# Substitutions in a minibinder against a sensory transduction regulator

The target was the sensory transduction regulator from Mycolicibacterium neoaurum.

Target sequence: MNLQERLAAVVEALLPATREEDGALTVHHDGTFASLRVVSVGEGLDMVSLNQILVWDQPLDDALRGIVAGHTRNTLLGTVSLIEKDESADVLLRYNFPASGLTDEALSTLIMMVLATGADVRRTLVA

Starting binder sequence: RNLFAKLGLTAEQVRRLFFRAWRKVRGFPFPRKPKSKEYLAEFLSEMGDAAKGMSEEEKEELFRELKRLFNQ

Modelled complex:
Amino acid sequence: MNLQERLAAVVEALLPATREEDGALTVHHDGTFASLRVVSVGEGLDMVSLNQILVWDQPLDDALRGIVAGHTRNTLLGTVSLIEKDESADVLLRYNFPASGLTDEALSTLIMMVLATGADVRRTLVA
Amino acid sequence: RNLFAKLGLTAEQVRRLFFRAWRKVRGFPFPRKPKSKEYLAEFLSEMGDAAKGMSEEEKEELFRELKRLFNQ
Repeated sequence: MNLQERLAAVVEALLPATREEDGALTVHHDGTFASLRVVSVGEGLDMVSLNQILVWDQPLDDALRGIVAGHTRNTLLGTVSLIEKDESADVLLRYNFPASGLTDEALSTLIMMVLATGADVRRTLVA
Repeated sequence: RNLFAKLGLTAEQVRRLFFRAWRKVRGFPFPRKPKSKEYLAEFLSEMGDAAKGMSEEEKEELFRELKRLFNQ
């Protein structure tokens, strides 16, 4: 079973998921949404790309930049960053990892830990 | 909120439609610098016929309520 099929099976066993027409999986967790997609970067080296939106279209000021910079430094699983627009930004967590050699159990555990991390960060942003 | 409820949409349905729009505009997995108008246009596209005939004032209200619902 290829990584795409394994990822879909693992994610669907964890939480409700939608298979998108372009092959990505969409999940909803604790107020956040995430998109997971397999990206092949070479023979035997398939990556999972996880992007989780935490808050949307927030005023972009020094306070937001500072809060996000703290999360960027302190978050172990994933990189929290701003997606800047004119005078606003979205905040997302991104985690890209090689997954060809992971067991289904390891893949399941890692994905849930990352999603929970993003949900924790979101709670600090909406508090 | 009244606008979405008038269209028969729950908060969860609205958030799902927004995420589909956000994903398309953002350019997953290759990020690009989006503009707020692109999100609104794509969100209205995801709503389909429910968005037909909205005035500019209604679209602005919809955009404000979308931000409120997603960030709460």

All structures and binding effects described here were predicted by computation, and none was measured.

## Lys67Asp and Gln72Thr

Computed binding went down with Lys67Asp and Gln72Thr, so the starting design remained the current lead. Lys67, in the binder's fourth helix, had lain against target Trp56 and formed a salt bridge with target Asp57, while the backbone of binder Gln72 hydrogen-bonded to target Arg122. The mutant could not be placed reliably. An acid facing Asp57 was a plausible cause, although neither substitution was tested alone.

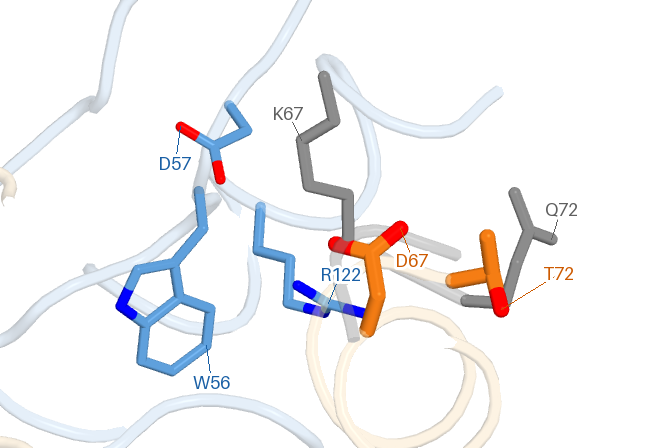
Lys67Asp and Gln72Thr, with old side chains in gray, new ones in orange, and target Trp56, Asp57 and Arg122 in blue. Throughout, dashed lines are the polar contacts of just the one model drawn; a bond that most other predictions lack is treated as absent in the text.

## Arg20Pro, Pro31Met and Pro34Lys

The mutant carrying Arg20Pro, Pro31Met and Pro34Lys came out behind in the prediction and was dropped. Binder Arg20 and Pro31 had only grazed the target, whereas Pro34 rested on target Ile83 and Lys85. No dependable complex emerged. Putting a proline into the second helix while removing prolines from the following loop may have disturbed the binder's shape.

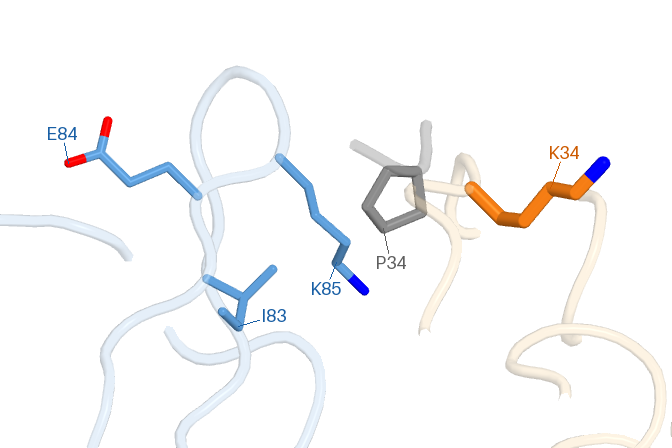
Pro34Lys beside target Ile83, Glu84 and Lys85.

## Arg16Thr

Arg16Thr was predicted to weaken binding and was not kept. The arginine had reached from the second helix to target Phe33, and with threonine the binder's position became uncertain. A short, beta-branched residue might have cost helix stability as well as reach.

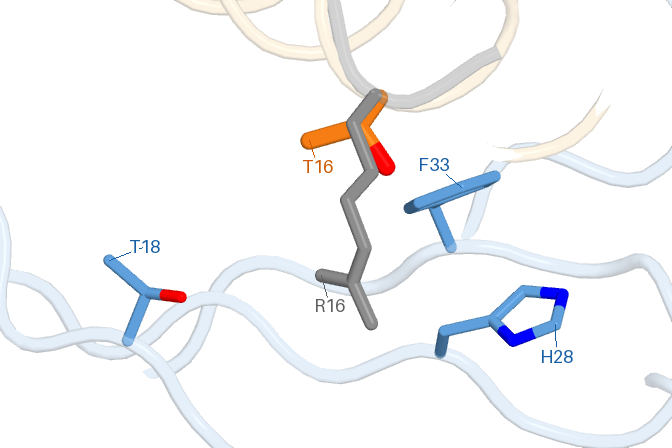
Arg16Thr with target Thr18, His28 and Phe33.

## Trp22Phe, Arg26Met and Tyr39Phe

Together, Trp22Phe, Arg26Met and Tyr39Phe were predicted to boost binding greatly, and this mutant became the current lead. Binder Trp22 and Tyr39 had both hydrogen-bonded to target Asp90, which phenylalanine cannot do. Phe22 preserved the packing against target Ile53 and Leu92 and added Trp56, while Phe39 stayed on Trp56 and left target Lys85.

Binder Arg26 had hydrogen-bonded to target Asn51 but sat near the like charge of target Arg94. The neutral methionine merely brushed target Ile83 and Leu92. Relief of that repulsion and a less polar contact surface probably outweighed the lost hydrogen bonds, though each substitution's share was unknown.

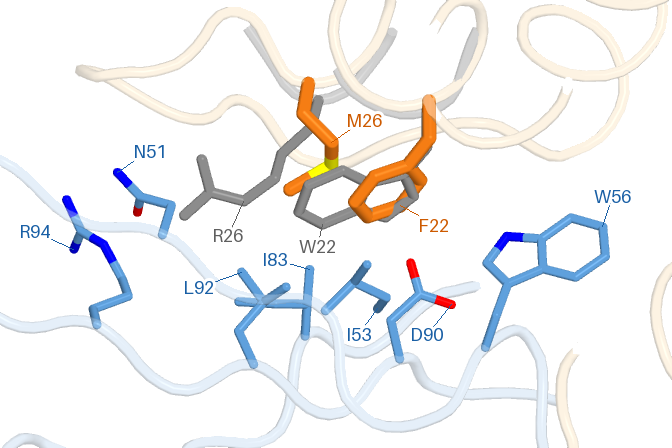
Trp22Phe and Arg26Met among target Asn51, Ile53, Trp56, Asp90, Leu92 and Arg94.

## Phe22Ala

With Phe22Ala, computed binding went down sharply, and the phenylalanine was retained. Its ring had spanned target Ile53, Trp56 and Leu92, and the alanine mutant had no trustworthy docked arrangement. A methyl group was presumably too small to cover this hydrophobic patch.

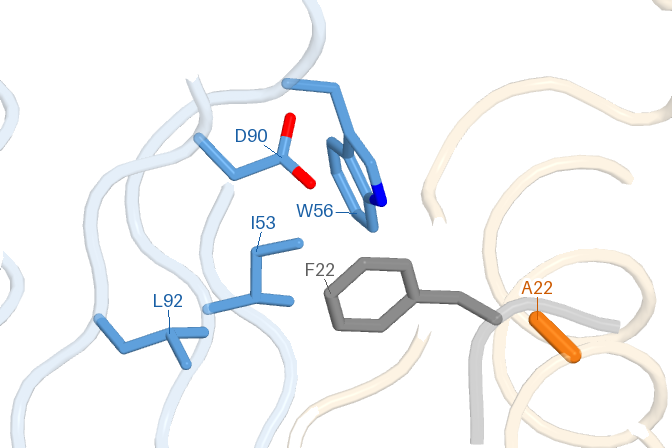
Phe22Ala facing target Ile53, Trp56, Asp90 and Leu92.

## Arg15Lys

Arg15Lys came out ahead in the prediction and was carried into the current lead. Both residues leaned on target Phe33 from the second helix, and the positive charge was conserved. Binder Phe70 now touched Phe33 too, so the slimmer lysine may have let the neighbouring groups settle more closely around that ring.

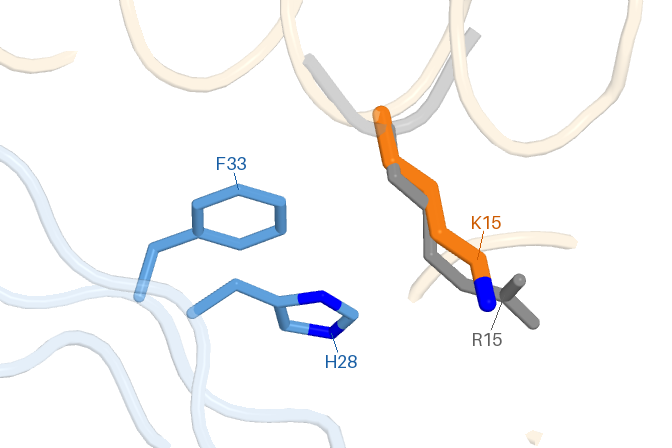
Arg15Lys near target His28 and Phe33.

## Arg68Glu

Arg68Glu left computed binding essentially unchanged and was not adopted. Neither residue at this fourth-helix position made a persistent contact with the target, which probably explained why a charge reversal was tolerated. Binder Arg16 slipped off target Phe33 at no evident cost, suggesting that this contact was dispensable.

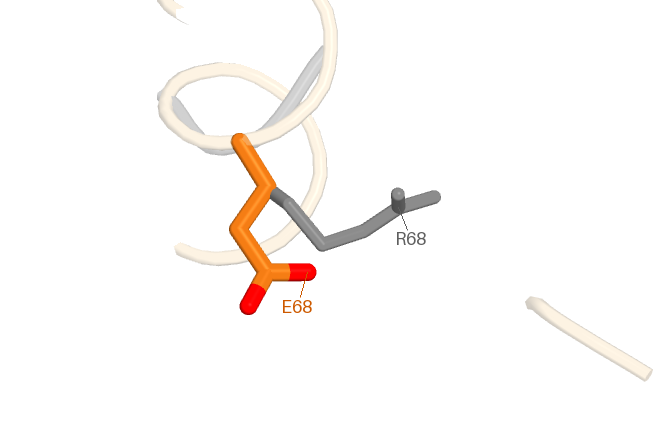
Arg68Glu, with no target residue close enough to be drawn.

## Phe28Leu and Phe70Leu

The pair Phe28Leu and Phe70Leu came out about level in the prediction, so the current lead stood. In the binder's loop, Leu28 held on to target Asn51 but lost Leu92. Leu70 gave up target Phe33, Ile53 and Val55 while keeping Trp56 and the backbone hydrogen bond to Arg122. New packing of binder Pro31 on target Leu92, and binder Pro34 on target Lys85, may have compensated for the smaller side chains.

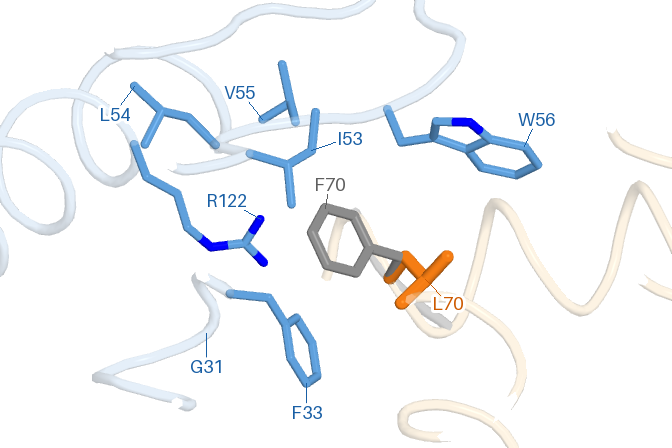
Phe70Leu with target Phe33, Ile53, Val55, Trp56 and Arg122.

## Phe19Met and Asn71Tyr

Phe19Met with Asn71Tyr was predicted to diminish binding severely and was set aside. Binder Phe19 had covered target Thr26, Phe33, Ala34, Ser35 and Ile53, while binder Asn71 hydrogen-bonded to the backbone of target Trp56 and touched Gln58. The mutant's placement was too uncertain to interpret. Flexible methionine may have covered the strands less well than a flat ring, or tyrosine may have been too bulky for the asparagine's role.

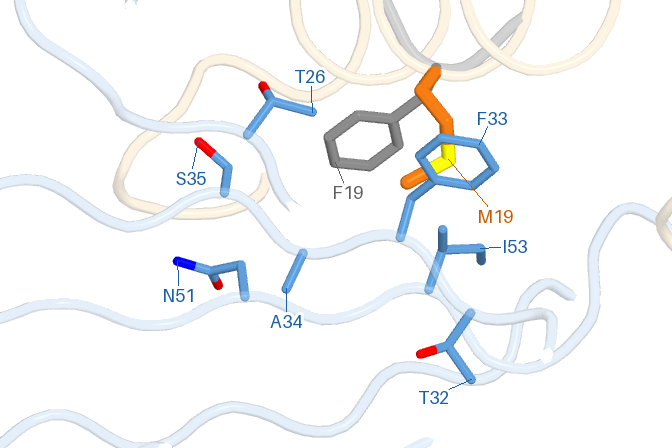
Phe19Met, laid onto the earlier design's pose, with target Thr26, Phe33, Ala34, Ser35 and Ile53.

## Phe22Met, Lys33Met and Phe39Leu

Combining Phe22Met, Lys33Met and Phe39Leu sent computed binding far down, and none was kept. Both phenylalanines had pressed on target Trp56, with Phe22 also meeting Ile53 and Leu92, whereas binder Lys33 only skimmed target Ile83 and Glu84. No convincing binding mode remained. Loss of aromatic packing around Trp56 seemed the likeliest reason, but the loop substitution could not be excluded.

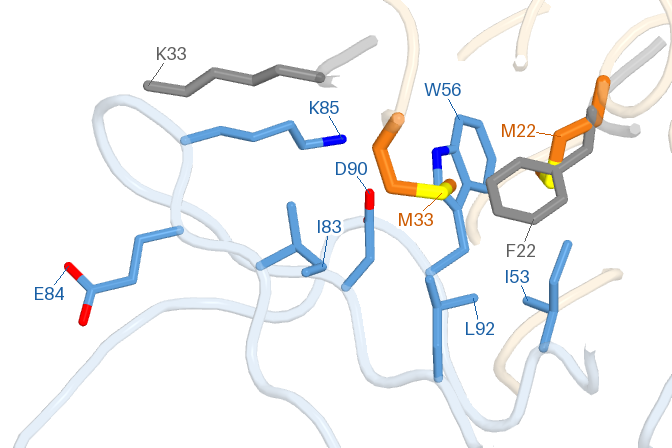
Phe22Met and Lys33Met with target Ile53, Trp56, Ile83, Glu84 and Leu92.

## Arg32Tyr

The Arg32Tyr mutant came out far behind in the prediction and was discarded. The loop arginine had scarcely reached target Ile83, whereas tyrosine lay against Ile83, Asp90 and Leu92 and hydrogen-bonded to Asp90. Meanwhile binder Phe22 lost target Leu92, and the backbone of binder Pro29 lost its hydrogen bond to target Arg94. The tyrosine apparently made its contacts at the expense of more valuable ones.

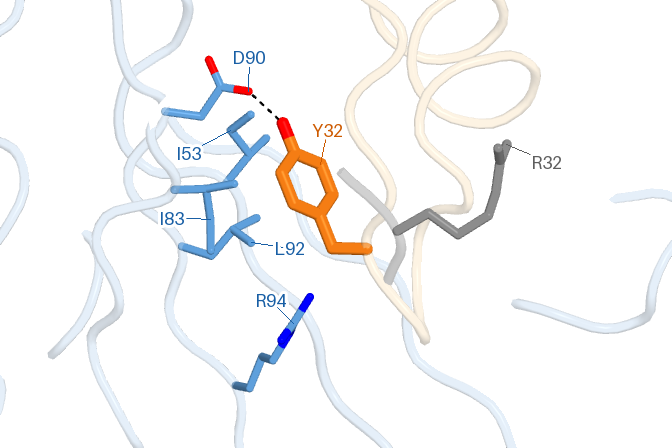
Arg32Tyr beside target Ile53, Ile83, Asp90, Leu92 and Arg94.

## Leu66Tyr

Leu66Tyr was predicted to weaken binding substantially, so leucine stayed. Both side chains contacted target Trp56. Binder Phe63 lost target Asp57, while binder Arg16 gained a hydrogen bond to target Thr18 and binder Arg20 a salt bridge to target Glu20. These changes did not readily explain so large a drop; perhaps the bigger, more polar ring fitted poorly among the side chains surrounding Trp56.

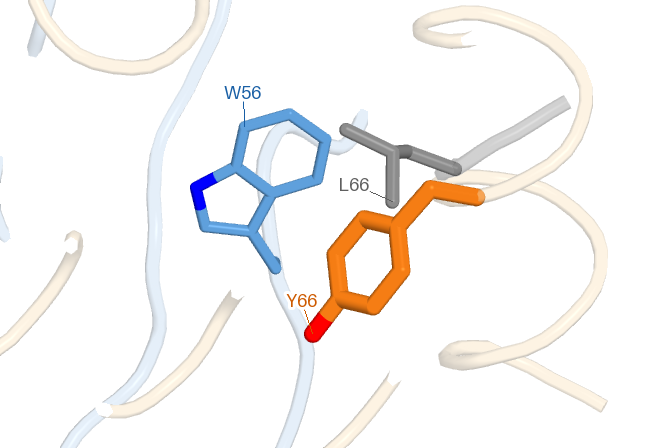
Leu66Tyr next to target Trp56.

## Pro34Gln, Lys67Asp and Phe70Trp

Computed binding went down steeply with Pro34Gln, Lys67Asp and Phe70Trp, leaving the current lead in place. Gln34 replaced a glancing contact with a hydrogen bond to target Asp90, and Trp70 traded packing on target Phe33 for Leu54 and Arg122. Asp67 lost the lysine's contact with target Trp56 and put a like charge beside Asp57, where the salt bridge had been. Repulsion there would also fit the earlier Lys67Asp mutant, although other substitutions accompanied it both times.

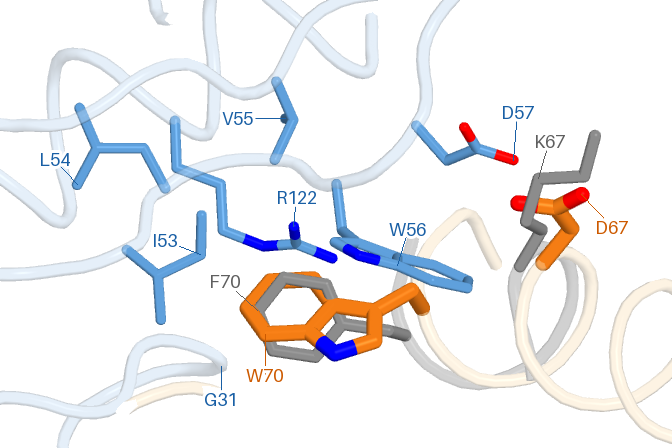
Phe70Trp and Lys67Asp with target Ile53, Leu54, Val55, Trp56, Asp57 and Arg122.

## Ala5Glu and Phe30Thr

Ala5Glu and Phe30Thr together were predicted to strengthen binding, and both entered the current lead. Position 5, in the first helix, had no lasting target contact before or after. Phe30 had none either, and Thr30 only brushed target Arg94. Nearby, binder Phe28 exchanged target Leu92 for Ser35, the backbone of binder Pro29 gained a hydrogen bond to target Asn51, and binder Pro31 settled on target Ile83. The benefit may therefore have come indirectly from a better-seated loop, though neither substitution was isolated.

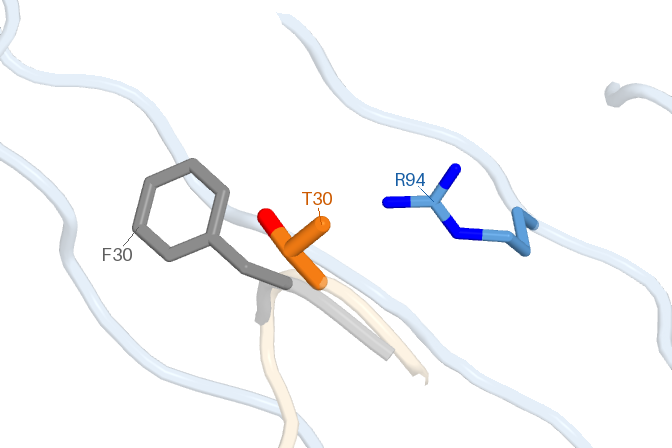
Phe30Thr near target Arg94.

## Arg23Tyr

Arg23Tyr was predicted to diminish binding greatly and was rejected. From the second helix, the arginine had touched target Ser35 and formed salt bridges with Glu20 and Asp22, despite lying near the positive target Arg37. With tyrosine, the complex could not be modelled with confidence. A neutral ring was presumably a poor partner for this acidic patch.

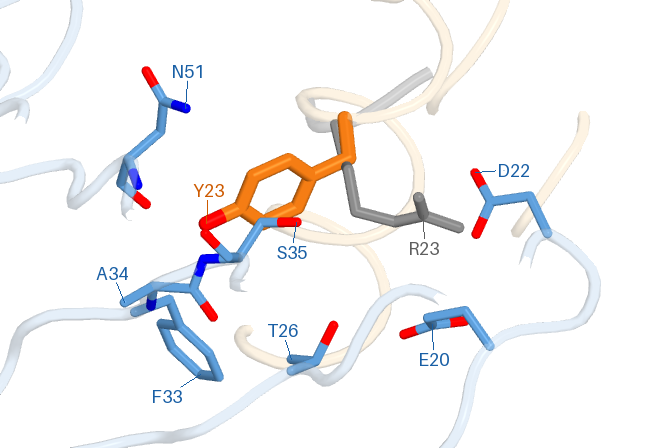
Arg23Tyr, laid onto the earlier design's pose, with target Glu20, Asp22 and Ser35.

## Phe18His, Phe22Leu and Asn71Ser

The combination of Phe18His, Phe22Leu and Asn71Ser came out far behind in the prediction and was not taken forward. All the original residues had engaged target Trp56, the phenylalanines by packing and the asparagine by a hydrogen bond to its backbone. The mutant found no well-defined position on the target. A more polar ring, a smaller hydrophobic group and a shorter polar side chain could each have loosened the hold on Trp56.

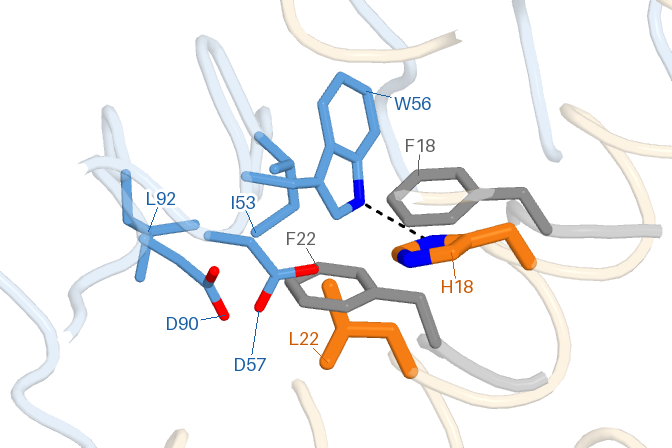
Phe22Leu and Phe18His with target Ile53, Trp56, Asp57, Asp90 and Leu92.

## The design with Ala5Glu, Arg15Lys, Trp22Phe, Arg26Met, Phe30Thr and Tyr39Phe

The best design overall carried these six substitutions. It came out far ahead of the starting binder in the prediction, and its interface was modelled with confidence.

Final binder sequence: RNLFEKLGLTAEQVKRLFFRAFRKVMGFPTPRKPKSKEFLAEFLSEMGDAAKGMSEEEKEELFRELKRLFNQ

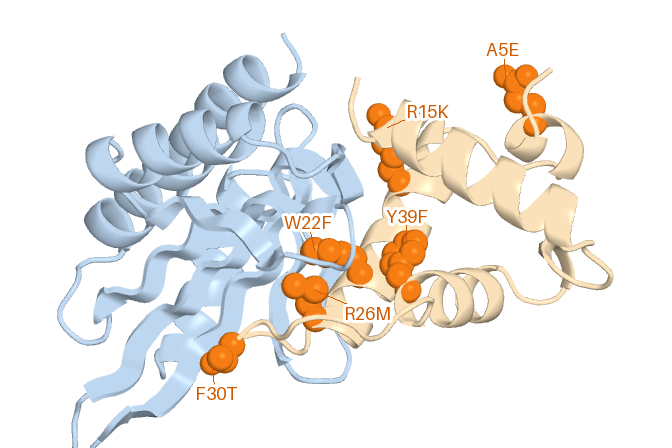
The whole final complex, with the target pale blue, the binder pale orange and the side chains that differ from the start as orange spheres.

## What the predictions favored

The predictions favored hydrophobic coverage of the target's strands. Binder Phe19 lay across the surface around target Phe33 and Ile53, and binder Phe22 joined target Ile53, Trp56 and Leu92. Binder Phe18, Phe39, Phe63, Leu66 and Phe70 gathered around Trp56. The case for a large side chain, probably aromatic, was clearest at position 22, whereas leucines were tolerated together at 28 and 70.

Around this core, the preferred design matched charges, with binder Arg23 facing target Glu20 and Asp22, binder Lys67 facing target Asp57, and neutral Met26 replacing an arginine near target Arg94. It also had lysine at 15 and arginine at 16, and made hydrogen bonds through binder Asn71 and the backbones of Pro29 and Gln72.

The predictions argued against alanine at 22, threonine at 16 and tyrosine at 23, 32 or 66. Less directly, they disfavored an acid at 67 and replacement of the phenylalanines at 18, 19 or 39. Extra contacts, including hydrogen bonds to target Asp90, were no guarantee of stronger computed binding, and preserving the hydrophobic core and its flanking salt bridges appeared to matter more.